Client: The target is a bacterial GDP-mannose pyrophosphatase, and the site is a patch of strands and loops with several aromatic side chains. The binder is a 70-residue, three-helix miniprotein.

Target sequence: MAEQVPLAWQRVGVRHERDYKIFQTRTLDVTDPRNGAPYVRTVIHAPDWVNVVPVTVNDEVVLVRQFRFGTWSNTLEIPGGMLDAGEDALAAASRELEEETGYRPAKVTPLGVSNPNPAIFDNRLHTFLAEGCVRVHDGRPDASEDLQVVVVPRQELRALVTRGEITHSLVLAALLFESWR

Starting binder: GEEFYEQLEQIKEQILEQIRENLEGEEREEAIDNVEALLEAFFPLIDQAKNPFEAAQTVGSFGDLASQLV

Predicted structure:
């Protein structure tokens, strides 16, 4: 069994190529464990991310709809963002929820951790459940974030997924965590 | 294949258009330089993709990261 798993490659060097402030490109110098051959791999170094499944006092889920350049389309998602330097992930989840939607939770609990894209990113996504959410203002999204707050009965989530209205893989992973908790 | 490189270029041009519409002066020039440098870093990421699914995810990641530079 162990000898049939892929061997870990040896990382012999890391070069910081360009700092974009909120992430960096890096070049890894690696060796193939099968034959010692040298290779070069590009990766993205980024801070950890958070997202949150927010459930209101009326058993509704608070979603956000925003335009995504990668798919060139609007995508129905859950609130989230990056951790600030030194910020606790639970605090970041609460902050992003309120900033984007104006909702404050009564209780926030961890649901799980996932990798946004392990092929090229080195960061993790921390997923939380926010319960007892009530709207305290209209939200103050970042100037570059044009998003619409969408509130749906929690029971409609399954239909949104099965009809293909929620398609973002990291959102689907968060909903899986919530449903299997 | 070559379609993923073309998709990267198309996304880049759309983001550059938004930069030109929304930024001016030194801020605009910095944003353009960052987006173009990021595209060049993404070419080897397409080359590293094991299959079309990974390549498509890589294109999406470029769009997401590049839009944050606006």
């Amino acid at each position: 069994m162990a000898e049939q798993v892929p061997l870990a490659w040896q990382r012999v060097g890391v070069r910081h190529e360009r700092d974009y402030k909120i992430f960096q490109t890096r070049t890894l110098d690696v060796t193939d464990p099968r034959n010692g051959a040298p290779y070069v791999r590009t990766v993205i170094h980024a801070p950890d991310w958070v997202n949150v499944v927010p459930v209101t006092v009326n058993d509704e889920v608070v979603l956000v709809r925003q335009f995504r350049f990668g798919t060139w389309s609007n995508t129905l998602e859950i609130p989230g963002g990056m951790l600030d330097a030194g910020e606790d992930a639970l605090a970041a989840a609460s902050r992003e929820l309120e900033e984007e939607t104006g909702y404050r939770p009564a209780k926030v609990t961890p649901l799980g951790v996932s990798n946004p894209n392990p092929a090229i990113f080195d960061n993790r996504l921390h997923t939380f459940l926010a319960e007892g959410c009530v709207r305290v203002h209209d939200g103050r999204p970042d100037a570059s974030e044009d998003l619409q707050v969408v509130v749906v009965p929690r029971q409609e989530l399954r239909a949104l997924v099965t009809r293909g209205e929620i398609t973002h893989s990291l959102v689907l992973a968060a909903l899986l965590f919530e449903s299997w908790r | 294949g070559e379609e993923f490189y073309e998709q990267l270029e198309q996304i880049k041009e759309q983001i550059l258009e938004q930069i030109r519409e929304n930024l001016e002066g030194e801020e605009r020039e910095e944003a353009i330089d960052n987006v173009e440098a990021l595209l060049e870093a993404f070419f080897p990421l397409i080359d590293q993709a094991k299959n079309p699914f990974e390549a498509a995810q890589t294109v999406g990641s470029f769009g997401d990261l590049a839009s944050q530079l606006v």

How do they meet?

Consultant: All the structures and outcomes here are model predictions, and none comes from an experiment. Binder helix 1 lies against target F69 and W72. Helix 2 runs from target R18 and Y20 across to T42 and I44, while helix 3 covers target I22, F23 and F121. Each mutant is compared with the incumbent, the best design so far.

Client: Take the binder swaps D33→I/G60→K/L65→F. D33 in helix 2 grazes target R18. In helix 3, G60 grazes target G70, and L65 rests on target F23, I44 and F121.

Consultant: The predicted effect is neutral, so the starting design stays. I33 has no lasting partner, K60 hydrogen-bonds to target S169, and F65 adds target A46 and W49. The binder shifts, and its N34 and A37 let go of target R18, so gains and losses may cancel.

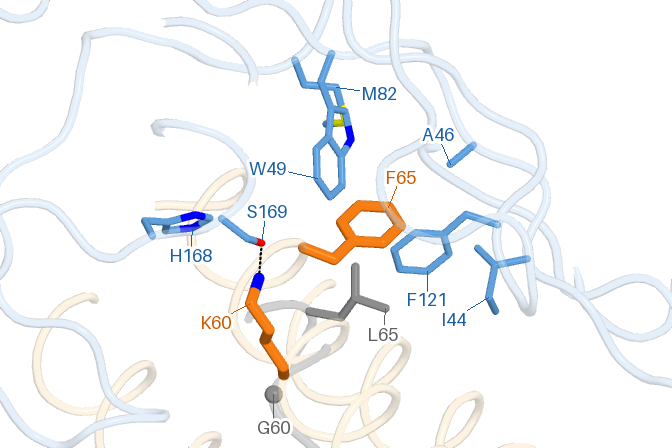
L65→F/G60→K near target I44, A46, W49, F121 and S169, with old side chains gray, new ones orange and target residues blue. Throughout, dashed lines are the polar contacts of just the one model drawn; the text goes by what most predictions agree on, which may be fewer bonds.

Client: What about A41→S/Q68→R? A41 in helix 2 sits against target T25, and Q68 in helix 3 against target I22.

Consultant: Little changes in the prediction, and neither swap is kept. Both positions retain their partners, and the serine adds a hydrogen bond to target E17. That bond may only replace one with water.

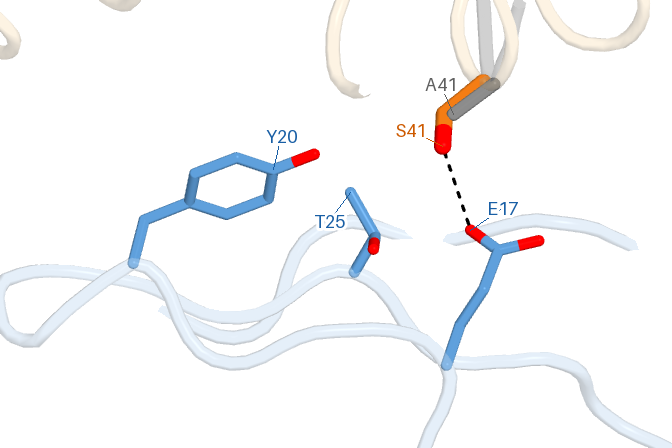
A41→S beside target E17, Y20 and T25.

Client: And Q14→R alone? This helix 1 glutamine lies against target W72.

Consultant: Its predicted effect is negligible, so the incumbent stands. Arginine lies against the same tryptophan. Both side chains can lay methylene groups on an aromatic ring, which may make them interchangeable here.

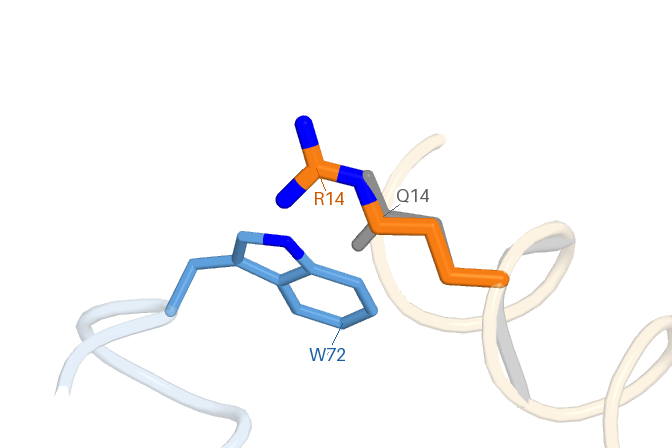
Q14→R next to target W72.

Client: F43→Y changes a helix 2 residue that has no regular partner on the target. What happens?

Consultant: It comes out neutral and is left behind. Tyrosine finds no lasting partner either, so its extra hydroxyl presumably offers the interface nothing.

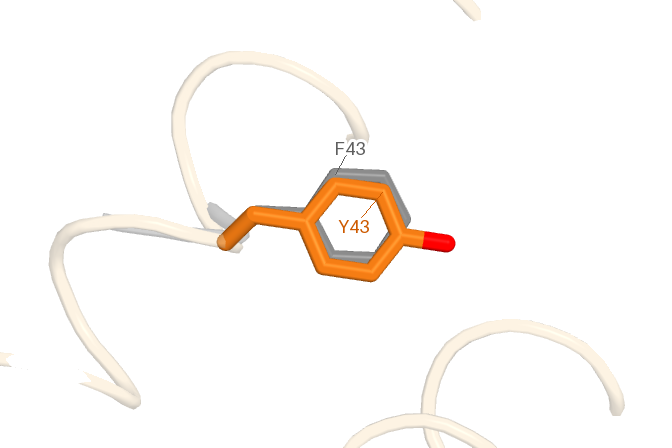
F43→Y, with no target residue close enough to draw.

Client: Consider N34→S/A37→L/D64→Q. In helix 2, N34 hydrogen-bonds to target R18 and touches target Y20, and A37 rests on that same arginine. D64 in helix 3 grazes target R68.

Consultant: The predicted effect is strongly negative, and the mutant is dropped. The binder cannot be placed reliably, so there are no new contacts to read. Serine may be too short for the hydrogen bond, or leucine too bulky beside the arginine, but no swap can be singled out.

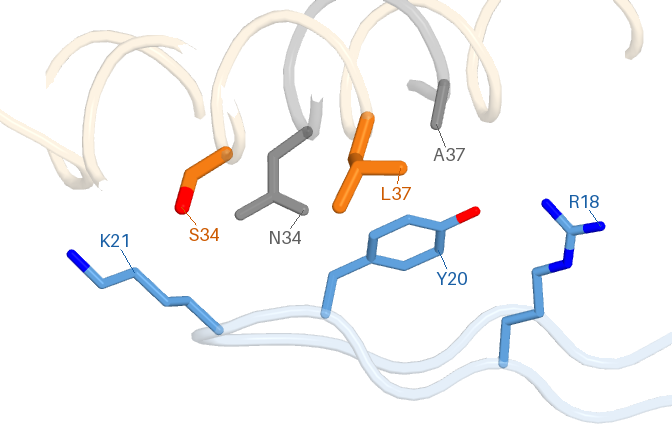
N34→S/A37→L with target R18, Y20 and K21.

Client: Then P44→E/D64→A? P44 in helix 2 only brushes target T42, and D64 brushes target R68.

Consultant: This mutant comes out level with the incumbent, which stays. E44 still only brushes target T42, and A64 has no consistent contact. Neither removing the proline nor losing the aspartate's faint touch appears to matter much, though opposing effects could be hidden in the pair.

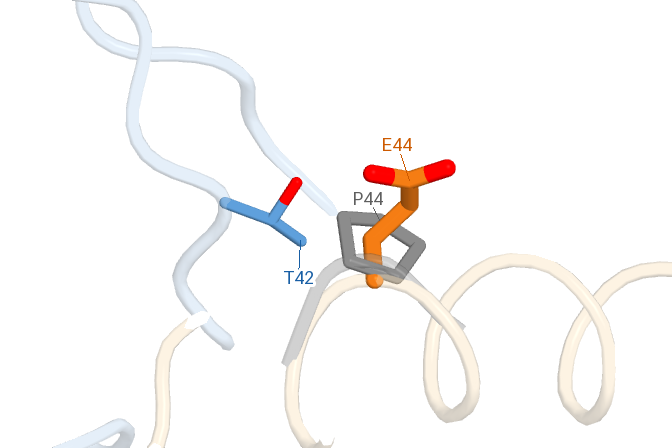
P44→E near target T42.

Client: How does N34→K/A37→V fare? It replaces the asparagine that meets target R18 and Y20, and the alanine against R18.

Consultant: It has a large negative predicted effect, so the incumbent holds. There is no trustworthy placement to inspect. Lysine might bring a positive charge near target R18, and branched valine needs more room than alanine and suits helices less. With binder D64 untouched, changing this pair is enough to do the damage, although either swap could be responsible.

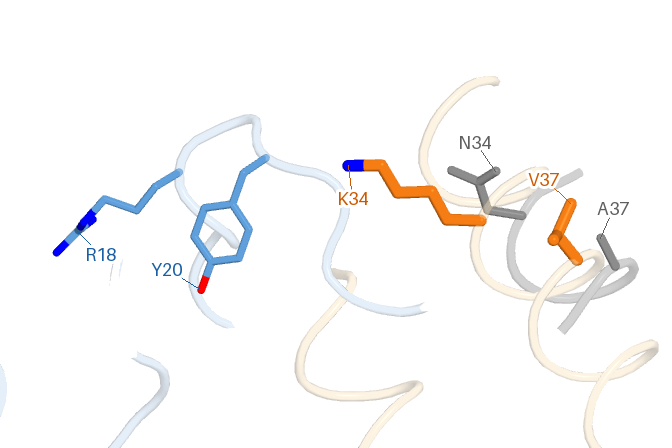
N34→K/A37→V with target R18 and Y20.

Client: What does P44→R do by itself? This is again the proline at the edge of target T42.

Consultant: The predicted effect is positive, and this mutant becomes the incumbent. Binder R44 forms a salt bridge with target E17 and a hydrogen bond to target T42. Binder Q48 also settles against T42, while binder A41 loses target T25. Glutamate also removed the proline, in a mutant that gained nothing, so the likely advantage is arginine's reach and positive charge facing an acidic residue.

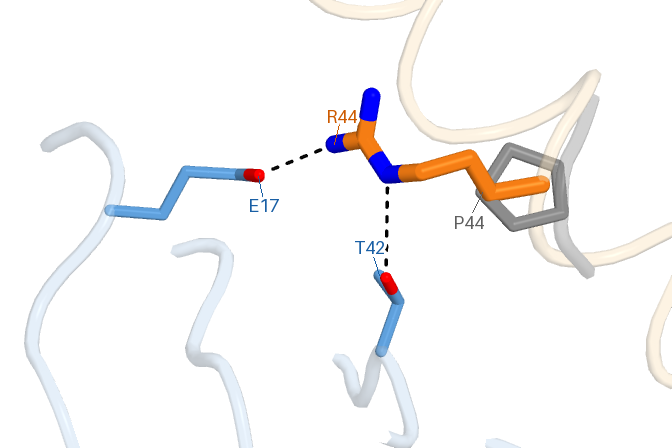
P44→R with target E17 and T42.

Client: With R44 in place, take Q14→R/Q18→L/S67→G. Q14 lies on target W72, while Q18 in helix 1 and S67 in helix 3 both lean on target F69.

Consultant: Together they have a positive predicted effect, and all three carry forward. R14 stays on target W72, L18 lies against target F69, and G67 only skims that ring. Leucine plausibly suits an aromatic surface better than a polar amide does, and glycine may leave it more room. Q14→R was neutral alone, which points toward the other two swaps without separating them.

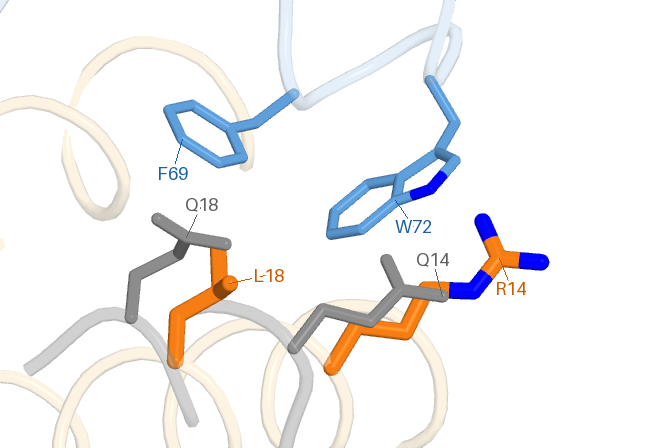
Q14→R/Q18→L beside target F69 and W72.

Client: How about D33→F/S61→A/L65→I? D33 grazes target R18. In helix 3, S61 now lightly touches target N117, I120 and F121, and L65 rests on target F23, I44 and F121.

Consultant: Here the predicted effect is negative, and nothing is kept. F33 lies against target R18, and A61 makes the same faint contacts as serine. I65 keeps target F23 and F121 but loses target I44. Elsewhere, binder L18 gains target W72 and binder I15 loses target F69. Isoleucine branches closer to the backbone than leucine and may fill this hydrophobic patch less well, though the other swaps could contribute.

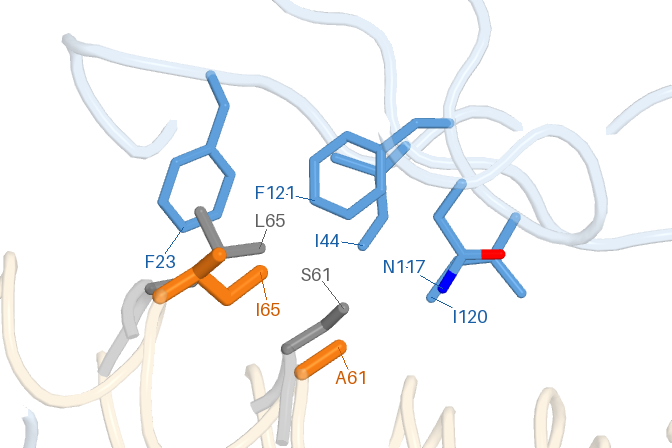
L65→I/S61→A among target F23, I44, N117, I120 and F121.

Client: And L18→Q/G67→N? The leucine rests on target F69, which the glycine only skims.

Consultant: The incumbent stays, because the predicted effect is negative. Q18 and N67 both lie against target F69, so contact alone is evidently not enough. The likely cost is putting two polar amides against a nonpolar ring. That agrees with the earlier gain when leucine and glycine arrived, but again the two positions change together.

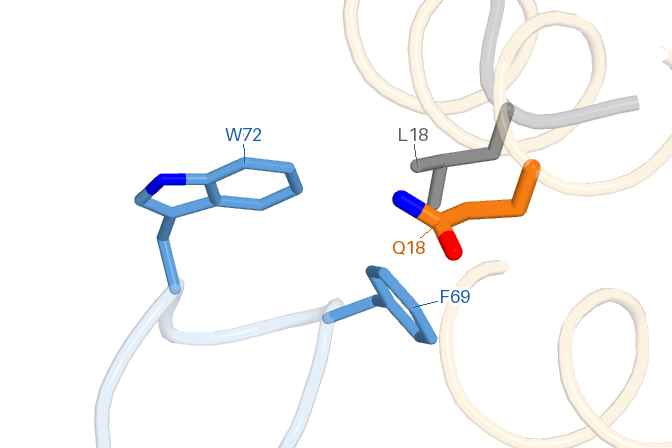
L18→Q near target F69 and W72.

Client: What happens with I11→L/S61→T? I11 in helix 1 just reaches target F69 and G70, and S61 has its light contacts with target N117, I120 and F121.

Consultant: The pair has a positive predicted effect and joins the incumbent. L11 lies against target W72, and binder I15 and L18 now meet that ring too. T61 sits firmly against target I120 and F121. In exchange, binder I15 leaves target F69 and binder L69 leaves target F23. Leucine's shape may let helix 1 gather around the tryptophan, while threonine's extra methyl may fill a small hydrophobic gap. Either or both could explain the gain.

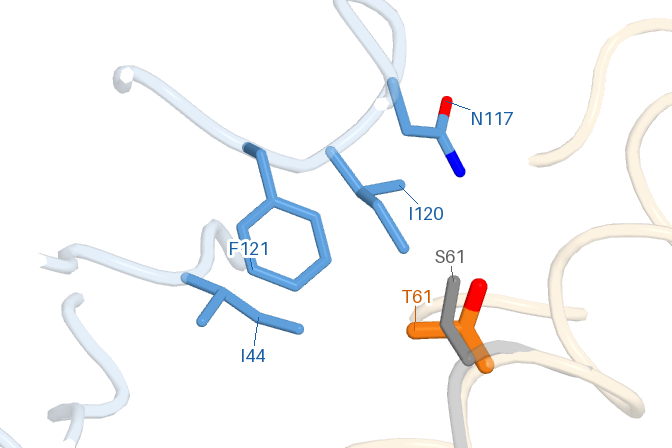
S61→T with target I44, N117, I120 and F121.

Client: K50→A alters a binder loop residue that makes no sustained contact with the target. What follows?

Consultant: There is essentially no predicted effect, and lysine stays. Alanine does not engage the target either, so this position probably has little say in the interface.

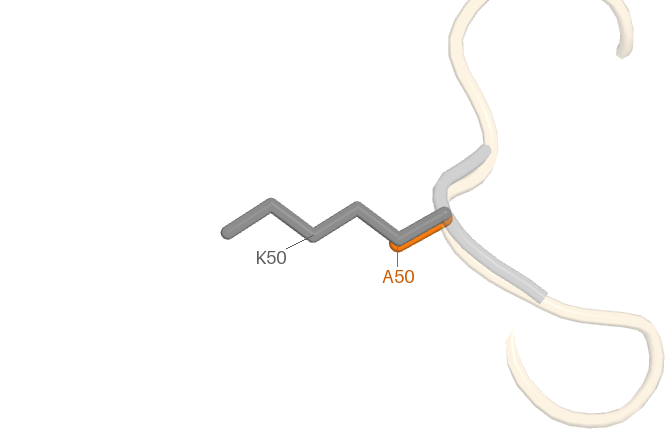
K50→A, with no target residue near enough to show.

Client: Consider L45→I/T58→S/Q68→M. L45 in helix 2 lies across target T42, I44 and I120. In helix 3, T58 has no regular partner and Q68 touches target I22.

Consultant: On balance the predicted effect is neutral, so the swaps are set aside. I45 keeps target T42 and I120 but loses I44, S58 grazes target I120, and M68 adds target M82 to I22. Binder F42 gains target I120 as binder T61 loses it, and binder L69 regains target F23. Hydrophobic contact seems to be redistributed with no net benefit.

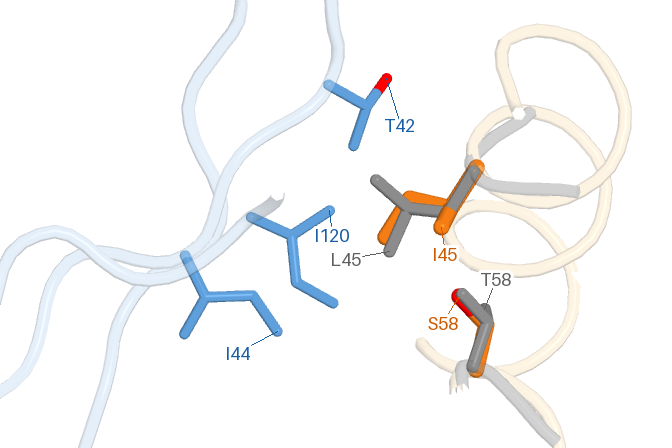
L45→I/T58→S near target T42, I44 and I120.

Client: What about D64→N alone? In the incumbent, the aspartate lightly touches target R68, F69 and G70.

Consultant: The prediction hardly moves, and D64 remains. Asparagine hydrogen-bonds to the backbone of target F69 and G70, and its amide can donate bonds that a carboxylate cannot. The contacts don't explain why this brings no gain, though losing a negative charge near target R68 might offset it.

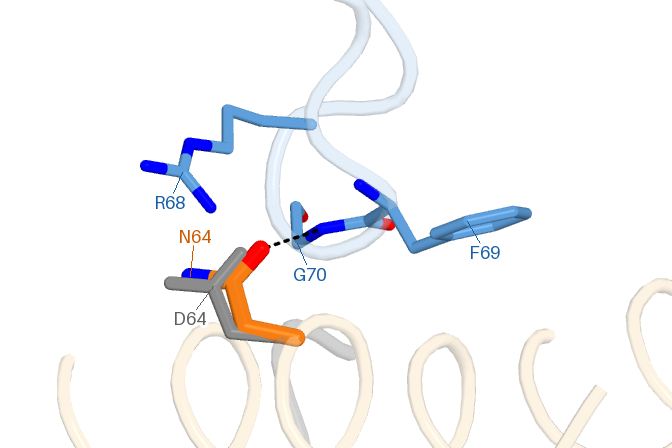
D64→N beside target R68, F69 and G70.

Client: And L11→V/D64→L? L11 rests on target W72, and D64 skirts target R68, F69 and G70.

Consultant: A strongly negative predicted effect rules this mutant out. V11 only grazes target F69, and binder I15 and L18 lose target W72 as well. L64 makes faint contacts with target W49, R68 and G70. Valine may be too short to hold the cluster around the tryptophan together, and leucine offers nothing to the polar groups near position 64. Their shares of the loss are unknown.

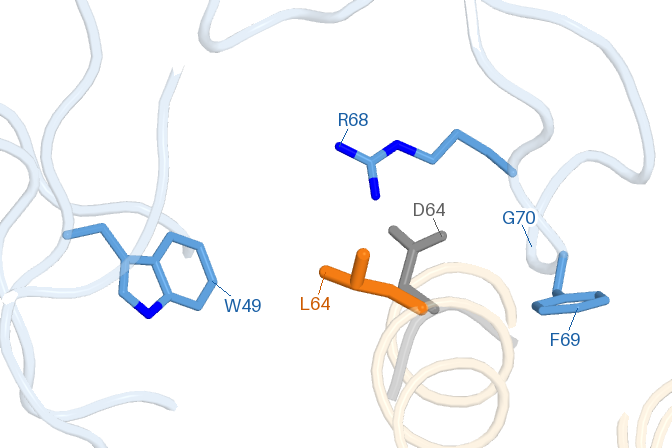
D64→L with target W49, R68, F69 and G70.

Client: Take L45→I/A56→Q/D64→N. L45 covers target T42, I44 and I120, A56 in helix 3 has no lasting partner, and D64 brushes target R68, F69 and G70.

Consultant: The predicted effect is neutral, leaving the incumbent in place. I45 again loses target I44, and binder T61 again loses target I120. Q56 finds no partner, and N64 repeats its bonds to the backbone of target F69 and G70. These look like tolerated changes, as the earlier mutants containing I45 or N64 suggest.

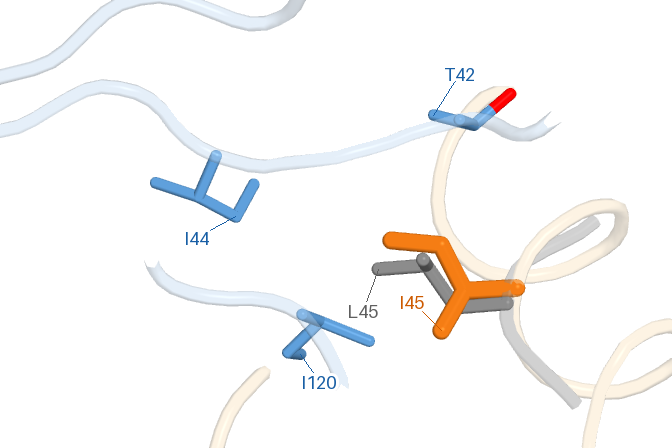
L45→I next to target T42, I44 and I120.

Client: Which design is best overall?

Consultant: It is the one carrying I11→L/Q14→R/Q18→L/P44→R/S61→T/S67→G. Relative to the start, the predicted effect is strongly positive, and the interface is modelled with confidence.

Final binder: GEEFYEQLEQLKERILELIRENLEGEEREEAIDNVEALLEAFFRLIDQAKNPFEAAQTVGTFGDLAGQLV

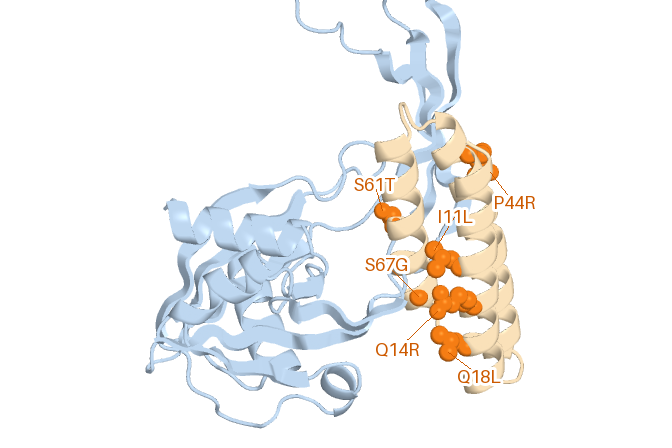
The whole final complex, with the target pale blue, the binder pale orange and the side chains that differ from the start as orange spheres.

Client: So what does this target want from a binder?

Consultant: The predictions favor nonpolar cover for its aromatic rings. Binder L11, I15 and L18 gather around target W72, alongside arginine or glutamine at position 14, and L18 also covers target F69, with a small glycine nearby at 67. In the middle, binder L38, F42, L45, T61 and L65 cover the patch formed by target F23, I44, I120 and F121, while binder Q68 and L69 meet target I22 and Y20.

They also favor matched polar partners along helix 2: arginine at 44 for target E17 and T42, glutamine at 48 for the backbone of target T42, and asparagine at 34 with a small alanine at 37 for target R18.

The warnings all come from combined swaps. The strongest are against replacing binder N34 and A37 together, and against shortening L11 while making position 64 hydrophobic. The predictions also disfavor amides at both 18 and 67, and possibly isoleucine at 65. An extra hydrogen bond does not help automatically, and the swaps at binder positions 43 and 50, away from the target, offer no predicted gain.